The target is a protein from Methylomonas annotated as a rubredoxin, and the sequence used here may be just one domain of it.

Target sequence: MLTPDGESIRCALTATFENILASRMRELPIINPLLSVQTSALQRYGNEWLGILITPWSMNLTMLPISCDDWDYVPGAAFERRFPYGNYRFLVSHADGVGPYALCSLFSPMFEFADQAAAQATAESALLALLAGPKPPSLSRRDWLRGAWSENAAS

Starting binder, a 69-residue minibinder: QKKLSLEELKRRFEEIREKLPDEYDEIYLQFYDFVSNAKNYTEEEFERRHEVWHAVLEALIKRLEEEEQ

The site on the target takes in the helical residues F17, I20, R24 and M25, a loop running from E27 to I30, further loop residues W57, S108, P109 and F111, and the strand residues L91 and S105. The binder faces it with its second and third helices and the loop just before the second. All structures and binding outcomes here are computed by a model, and none is measured in an experiment. Each variant is compared with the parent, the best design up to that point.

The first variant is A55V, on the binder's third helix, where alanine rests against target P29. The substitution is predicted to make a looser binder than the parent. The model no longer places the binder with confidence, so there are no new contacts to read. Valine branches at its beta carbon and may fit poorly so close to the proline ring. The parent stays.

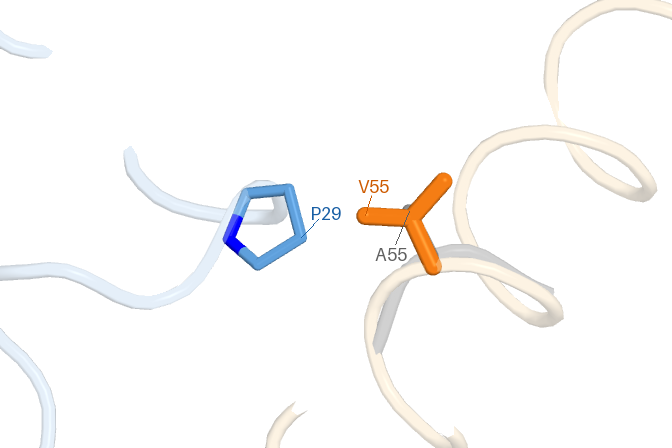
A55V beside target P29, with the old side chain in gray, the new one in orange and target residues in blue. The close-ups each come from a single predicted structure, whose polar contacts are dashed; some don't hold up in repeat predictions, and the text doesn't count them.

L29Q/D33Y/A55V combines that valine with two substitutions on the second helix. In the parent, binder L29 lies against target L91 and L103, D33 against S105, and A55 against P29. The model expects binding to fall, and again the pose is uncertain. Since A55V is unfavorable alone, the result says little about the polar glutamine or the bulky tyrosine. None of the three is kept.

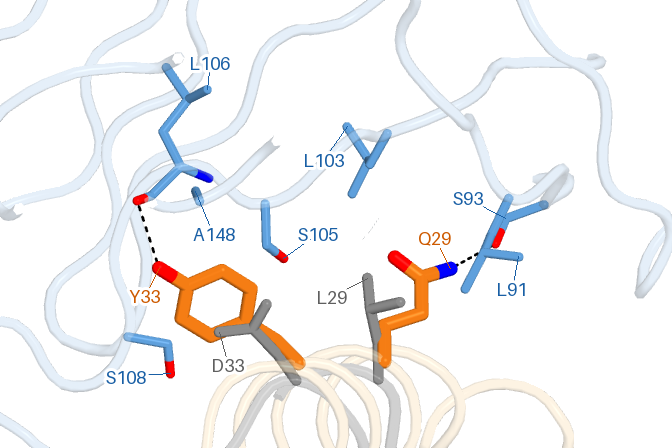
L29Q and D33Y near target L91, L103, S105 and S108.

Q30M replaces a second-helix glutamine that touches target W57, S58 and S108 and hydrogen bonds to S58, S105 and S108. Given methionine, the binder is expected to bind no differently. M30 packs against target I30 and W57, the hydrogen bonds are gone, and binder D33 loses touch with S105. Nonpolar packing seems to make up for the polar contacts without exceeding them. The parent is unchanged.

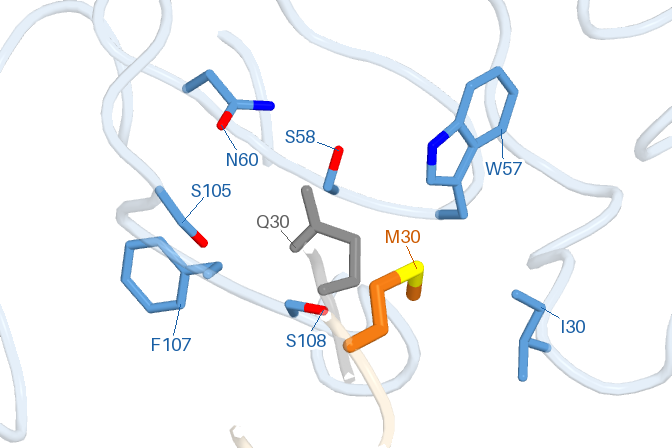
Q30M among target I30, W57, S58, S105 and S108.

I27T alters a second-helix isoleucine that sits against target M25 and L28. It is predicted to make a much looser binder, and the model finds no pose it can rely on. Threonine keeps the beta branch but brings a hydroxyl up to two nonpolar side chains, where it may be buried without a partner. The substitution is dropped.

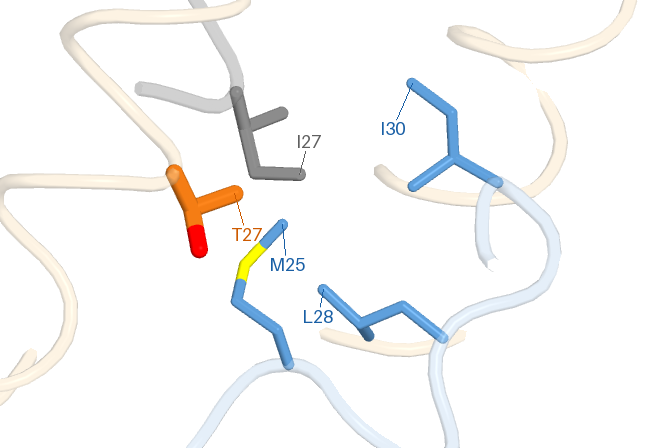
I27T beside target M25, L28 and I30.

Q30V returns to the glutamine that contacts target W57 and bonds to the three serines. For this substitution, the model expects binding to rise sharply. V30 packs against W57 and S108 with no hydrogen bonds, while binder L29 comes away from L91 and D33 from S105. The contacts alone do not explain so large a gain. Methionine is also nonpolar and leaves the prediction level, so shape probably matters: a short, compact side chain may let the helix settle better against W57. Q30V becomes the parent.

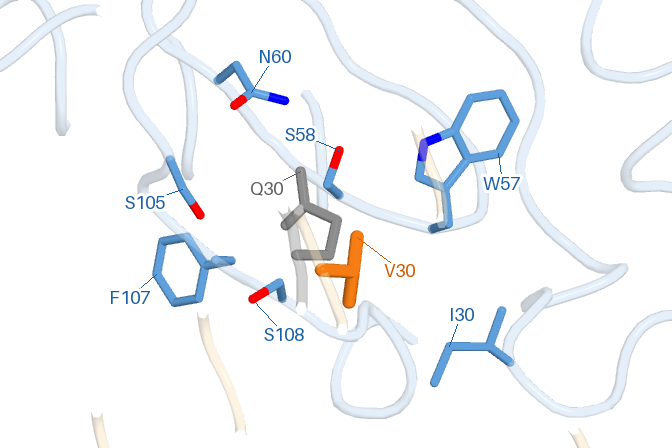
Q30V with target I30, W57, S58, S105 and S108.

E23K/Y24I/E26L spans the binder's loop and the start of its second helix. E23 touches target I20 and R24 and forms a salt bridge with the arginine, Y24 also rests on R24, and E26 lies against F17, I20 and W57. With these substitutions, the binder is predicted to bind much worse. K23 and I24 make no lasting contact, and L26 keeps only F17. Binder R63 loses target L28 and a hydrogen bond to the backbone of target R26, although L29 regains L91. Releasing R24 and W57 together plausibly costs a great deal, but no single substitution can be blamed. The parent stays.

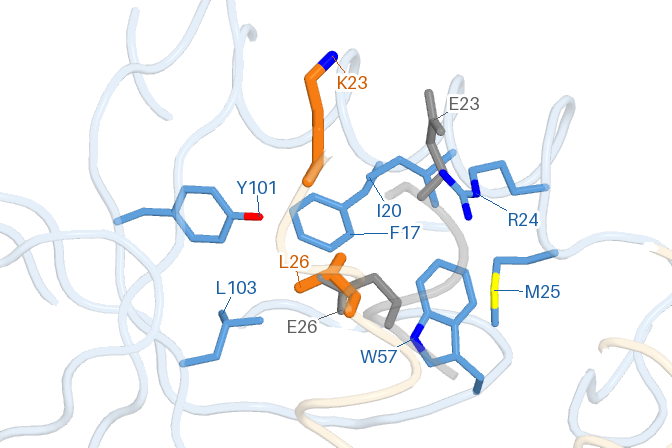
E23K and E26L near target F17, I20, R24, M25 and W57.

E26D shortens the glutamate that reaches target F17, I20 and W57, keeping its charge. This is expected to give a looser binder than the parent. D26 touches only F17, and binder R63 again loses its bond to the backbone of target R26. Aspartate is one methylene shorter and apparently cannot reach across to the tryptophan. It is not kept.

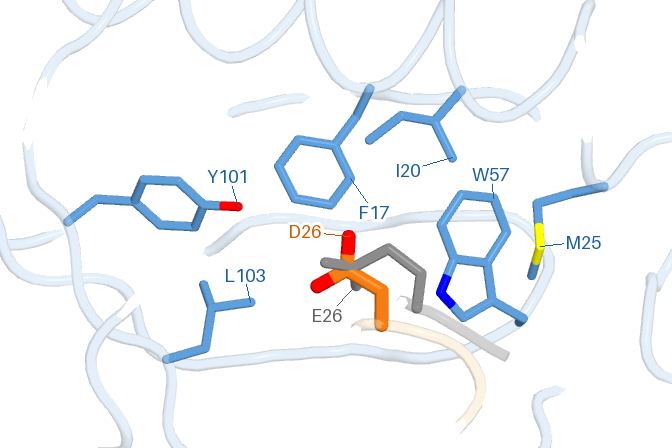
E26D facing target F17, I20, M25 and W57.

E26Q keeps the length of that glutamate, which lies against target F17, I20 and W57, and removes the charge. The model expects binding to hold. Q26 retains those contacts, adds M25 and hydrogen bonds to W57. The R63 bond to target R26 disappears here too, so its loss is unlikely to explain the aspartate result. Reach seems to matter more than charge at position 26. The parent keeps its glutamate.

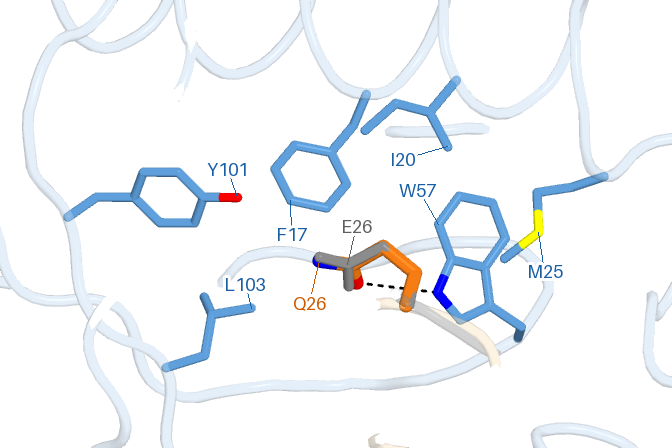
E26Q facing target F17, I20, M25 and W57.

R49M replaces a third-helix arginine that, in this parent, hydrogen bonds to the backbone of target S108. Given methionine, the binder is predicted to bind better. M49 packs against target P109 and F111. Nearby, binder V30 picks up target I30 and P109, and D33 now touches S108. A flexible nonpolar side chain probably suits the proline and phenylalanine rings better than a charged one does, and it may help the second helix sit closer. R49M is carried forward.

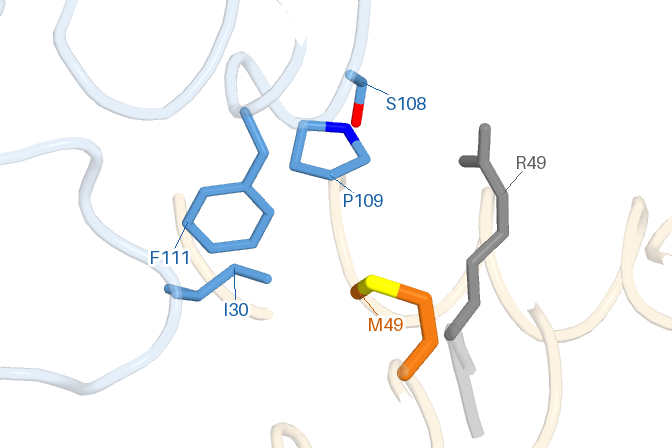
R49M near target I30, S108, P109 and F111.

V52I/A55G/A59I runs along one face of the third helix. V52 contacts target P29 and I30, A55 contacts P29, and A59 only grazes L28. The set is predicted to make a tighter binder than the parent. I52 extends to F111 as well as P29 and I30, G55 is almost clear of P29, and I59 packs against both L28 and P29. Binder L60 and R63 give up their contacts with L28. The two isoleucines may cover the nonpolar loop more fully while glycine leaves room for the proline, but their shares cannot be separated. All three enter the parent.

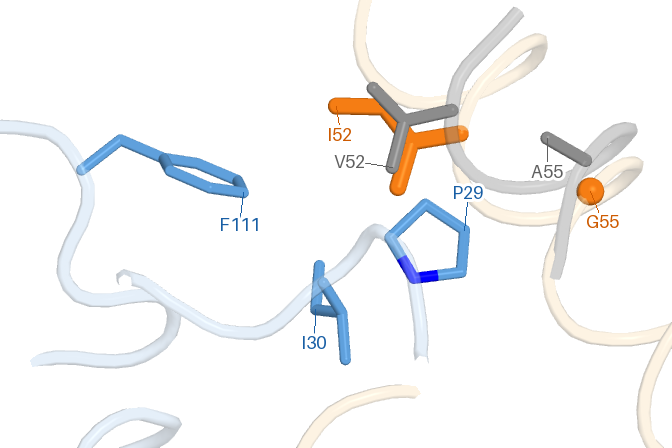
V52I and A55G against target P29, I30 and F111.

E26Q is tried again on this new parent, where the glutamate touches target F17, M25 and W57 and already hydrogen bonds to W57. The model expects binding to stay about level. Q26 keeps F17, W57 and the hydrogen bond but loses M25. Either an amide or a carboxylate can accept a bond from the indole NH, which may be why the two behave alike. The parent is unchanged.

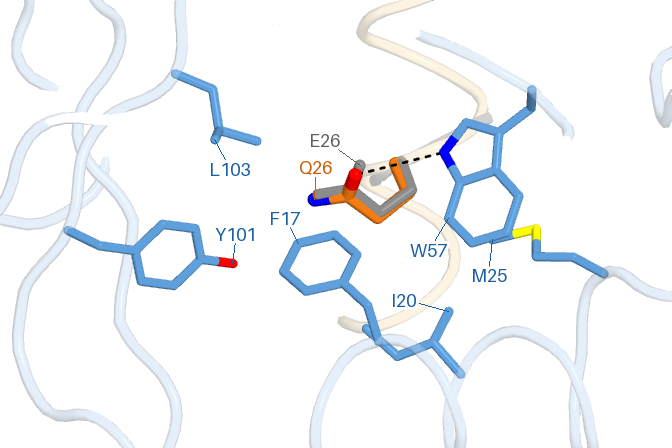
E26Q with target F17, I20, M25 and W57.

P21G/E26Q/I27A changes the loop and the second helix together. Binder P21 rests on target R24, E26 touches F17, M25 and W57 and bonds to the last, and I27 lies against M25 and L28. With these substitutions, the binder is expected to bind better. G21 has no lasting contact and A27 keeps only M25, while Q26 touches F17, I20, M25 and W57 and retains the hydrogen bond. Binder E23 loses I20, and V56 loses target I30.

Because E26Q alone is neutral in the same parent, the gain probably involves one of the other substitutions or the combination. A more flexible loop and a smaller residue at 27 may let the helix seat differently, though the contacts do not settle this. Alanine being accepted also suggests that the trouble with threonine is its hydroxyl rather than lost bulk. This variant becomes the parent.

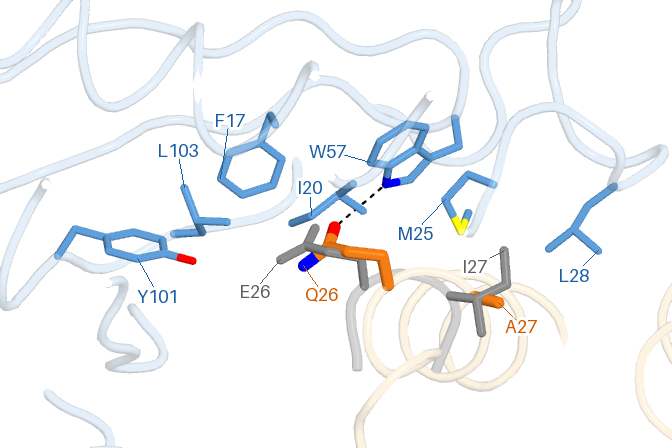
E26Q and I27A near target F17, I20, M25, L28 and W57.

Q1S/Y32D/N40S changes the binder's N-terminus and two second-helix residues, none in sustained contact with the target. It is predicted to make the binder neither tighter nor looser. The new residues also stay off the target, which fits the level result. They are not kept.

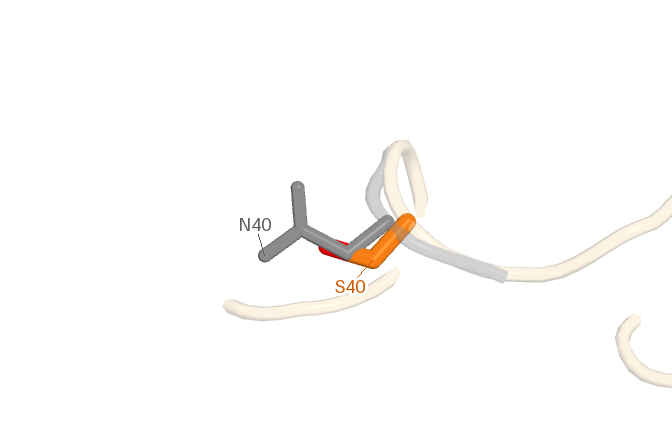
N40S, with no target residue close enough to be drawn.

Y24V removes the binder's loop tyrosine that rests on target R24. The model expects binding to hold. V24 makes no lasting contact, but binder D22 gains a backbone hydrogen bond to R24. The ring appears dispensable here, perhaps because the loop can hold the arginine in another way. The parent retains Y24.

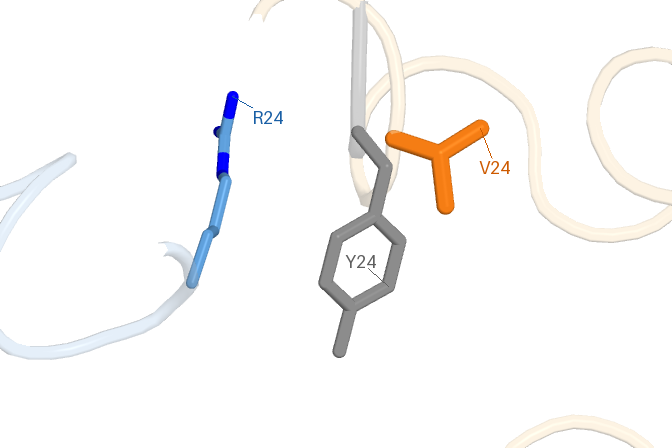
Y24V beside target R24.

D25E/L29M/W53H touches both interface helices. Binder D25 is off the target, L29 only brushes L91, and W53 packs against target I30. Given these substitutions, the binder is predicted to bind about as well as before. E25 stays off the target, M29 packs against L91, and H53 scarcely reaches I30, while binder M49 loses F111. The gain and losses may cancel, or each may count for little. The parent stays.

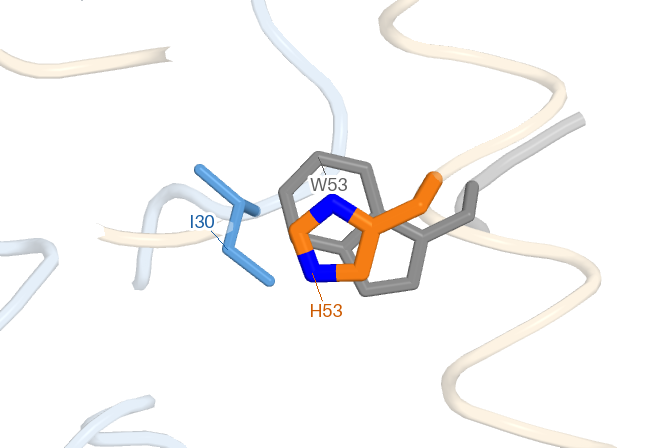
W53H beside target I30.

N37Q lengthens a second-helix asparagine that has no sustained target contact. The resulting binder is modelled as neither tighter nor looser than the parent. Glutamine does not engage the target either, so the extra methylene presumably has nothing to act on. It is not carried forward.

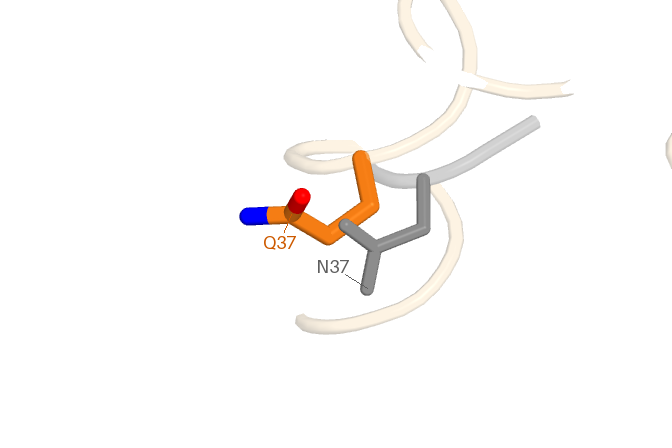
N37Q, with no target residue near enough to show.

E23R/G55D/R63K changes the charge at two positions and the type of positive group at another. Binder E23 lies against target R24 and makes a backbone hydrogen bond with it, G55 grazes P29, and R63 bonds to the backbone of R24 and forms a salt bridge with target E27. The model expects binding to remain about the same. R23 still rests on R24 despite the like charge, D55 only grazes P29, and K63 keeps the salt bridge without the backbone bond.

These charges probably lie at the rim, where water can screen them. The tolerance of aspartate at 55 suggests that valine's earlier penalty reflects its branching or the earlier parent, rather than size alone. The parent is unchanged.

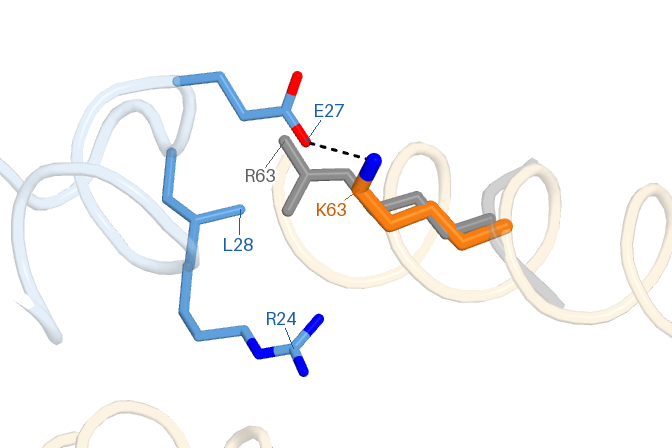
R63K near target R24, E27 and L28.

S36E puts a negative charge on the second helix, in place of a serine with no lasting target contact. With it, the binder is expected to bind no differently. E36 finds no partner on the target and probably remains in solvent. The substitution is not kept.

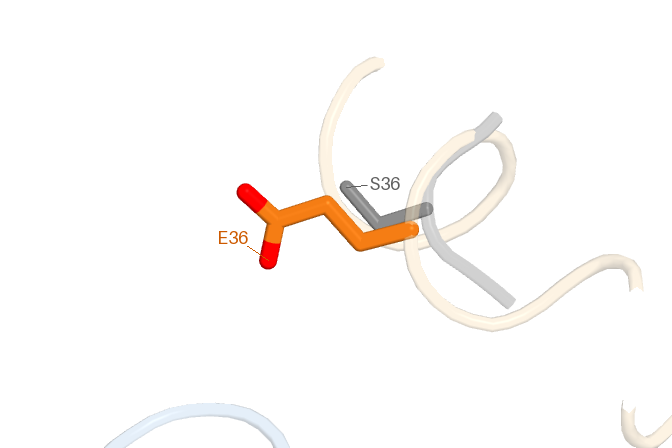
S36E, with no target residue close enough to appear.

The best design overall is the parent established by P21G/E26Q/I27A. It carries P21G/E26Q/I27A/Q30V/R49M/V52I/A55G/A59I relative to the start, is predicted to bind far better, and has a confidently modelled interface.

Final binder: QKKLSLEELKRRFEEIREKLGDEYDQAYLVFYDFVSNAKNYTEEEFERMHEIWHGVLEILIKRLEEEEQ

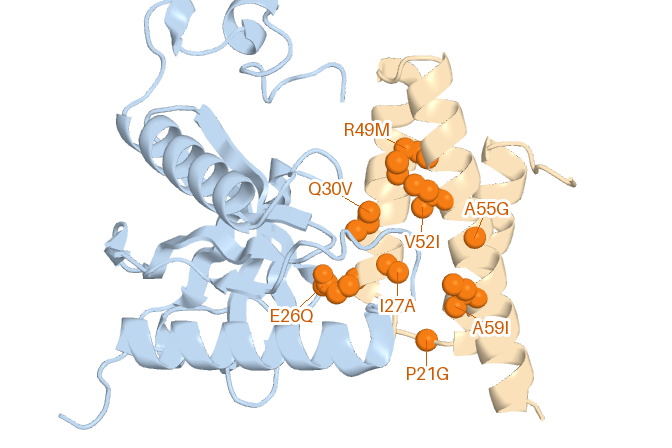
The whole final complex, with the target in pale blue, the binder in pale orange and the side chains that differ from the start as orange spheres.

Against this target, the predictions favor a largely nonpolar interface with closely fitted side chains. On the binder's second helix, the clearest preference is for a compact valine at 30, against target I30 and W57, in place of a longer glutamine or methionine. Position 26 does best with glutamate or glutamine, long enough to lie along F17 and hydrogen bond to W57. Position 27 takes a nonpolar residue against M25, and alanine is enough in the final setting.

On the third helix, the predictions favor methionine at 49 against target P109 and F111. Isoleucines at 52 and 59, favored as a set with glycine at 55, join W53 and V56 in covering target L28, P29 and I30. Around this core, binder E23 and Y24 meet target R24, R63 pairs with E27, and D33 hydrogen bonds to S105 and S108. Substitutions at 23, 24 and 63 are tolerated in the final parent, and those tried away from the interface offer no predicted gain.

The predictions disfavor threonine at 27, a shortened side chain at 26, valine at 55 as tried in the starting design, and giving up the contacts with target R24 and W57 at the same time.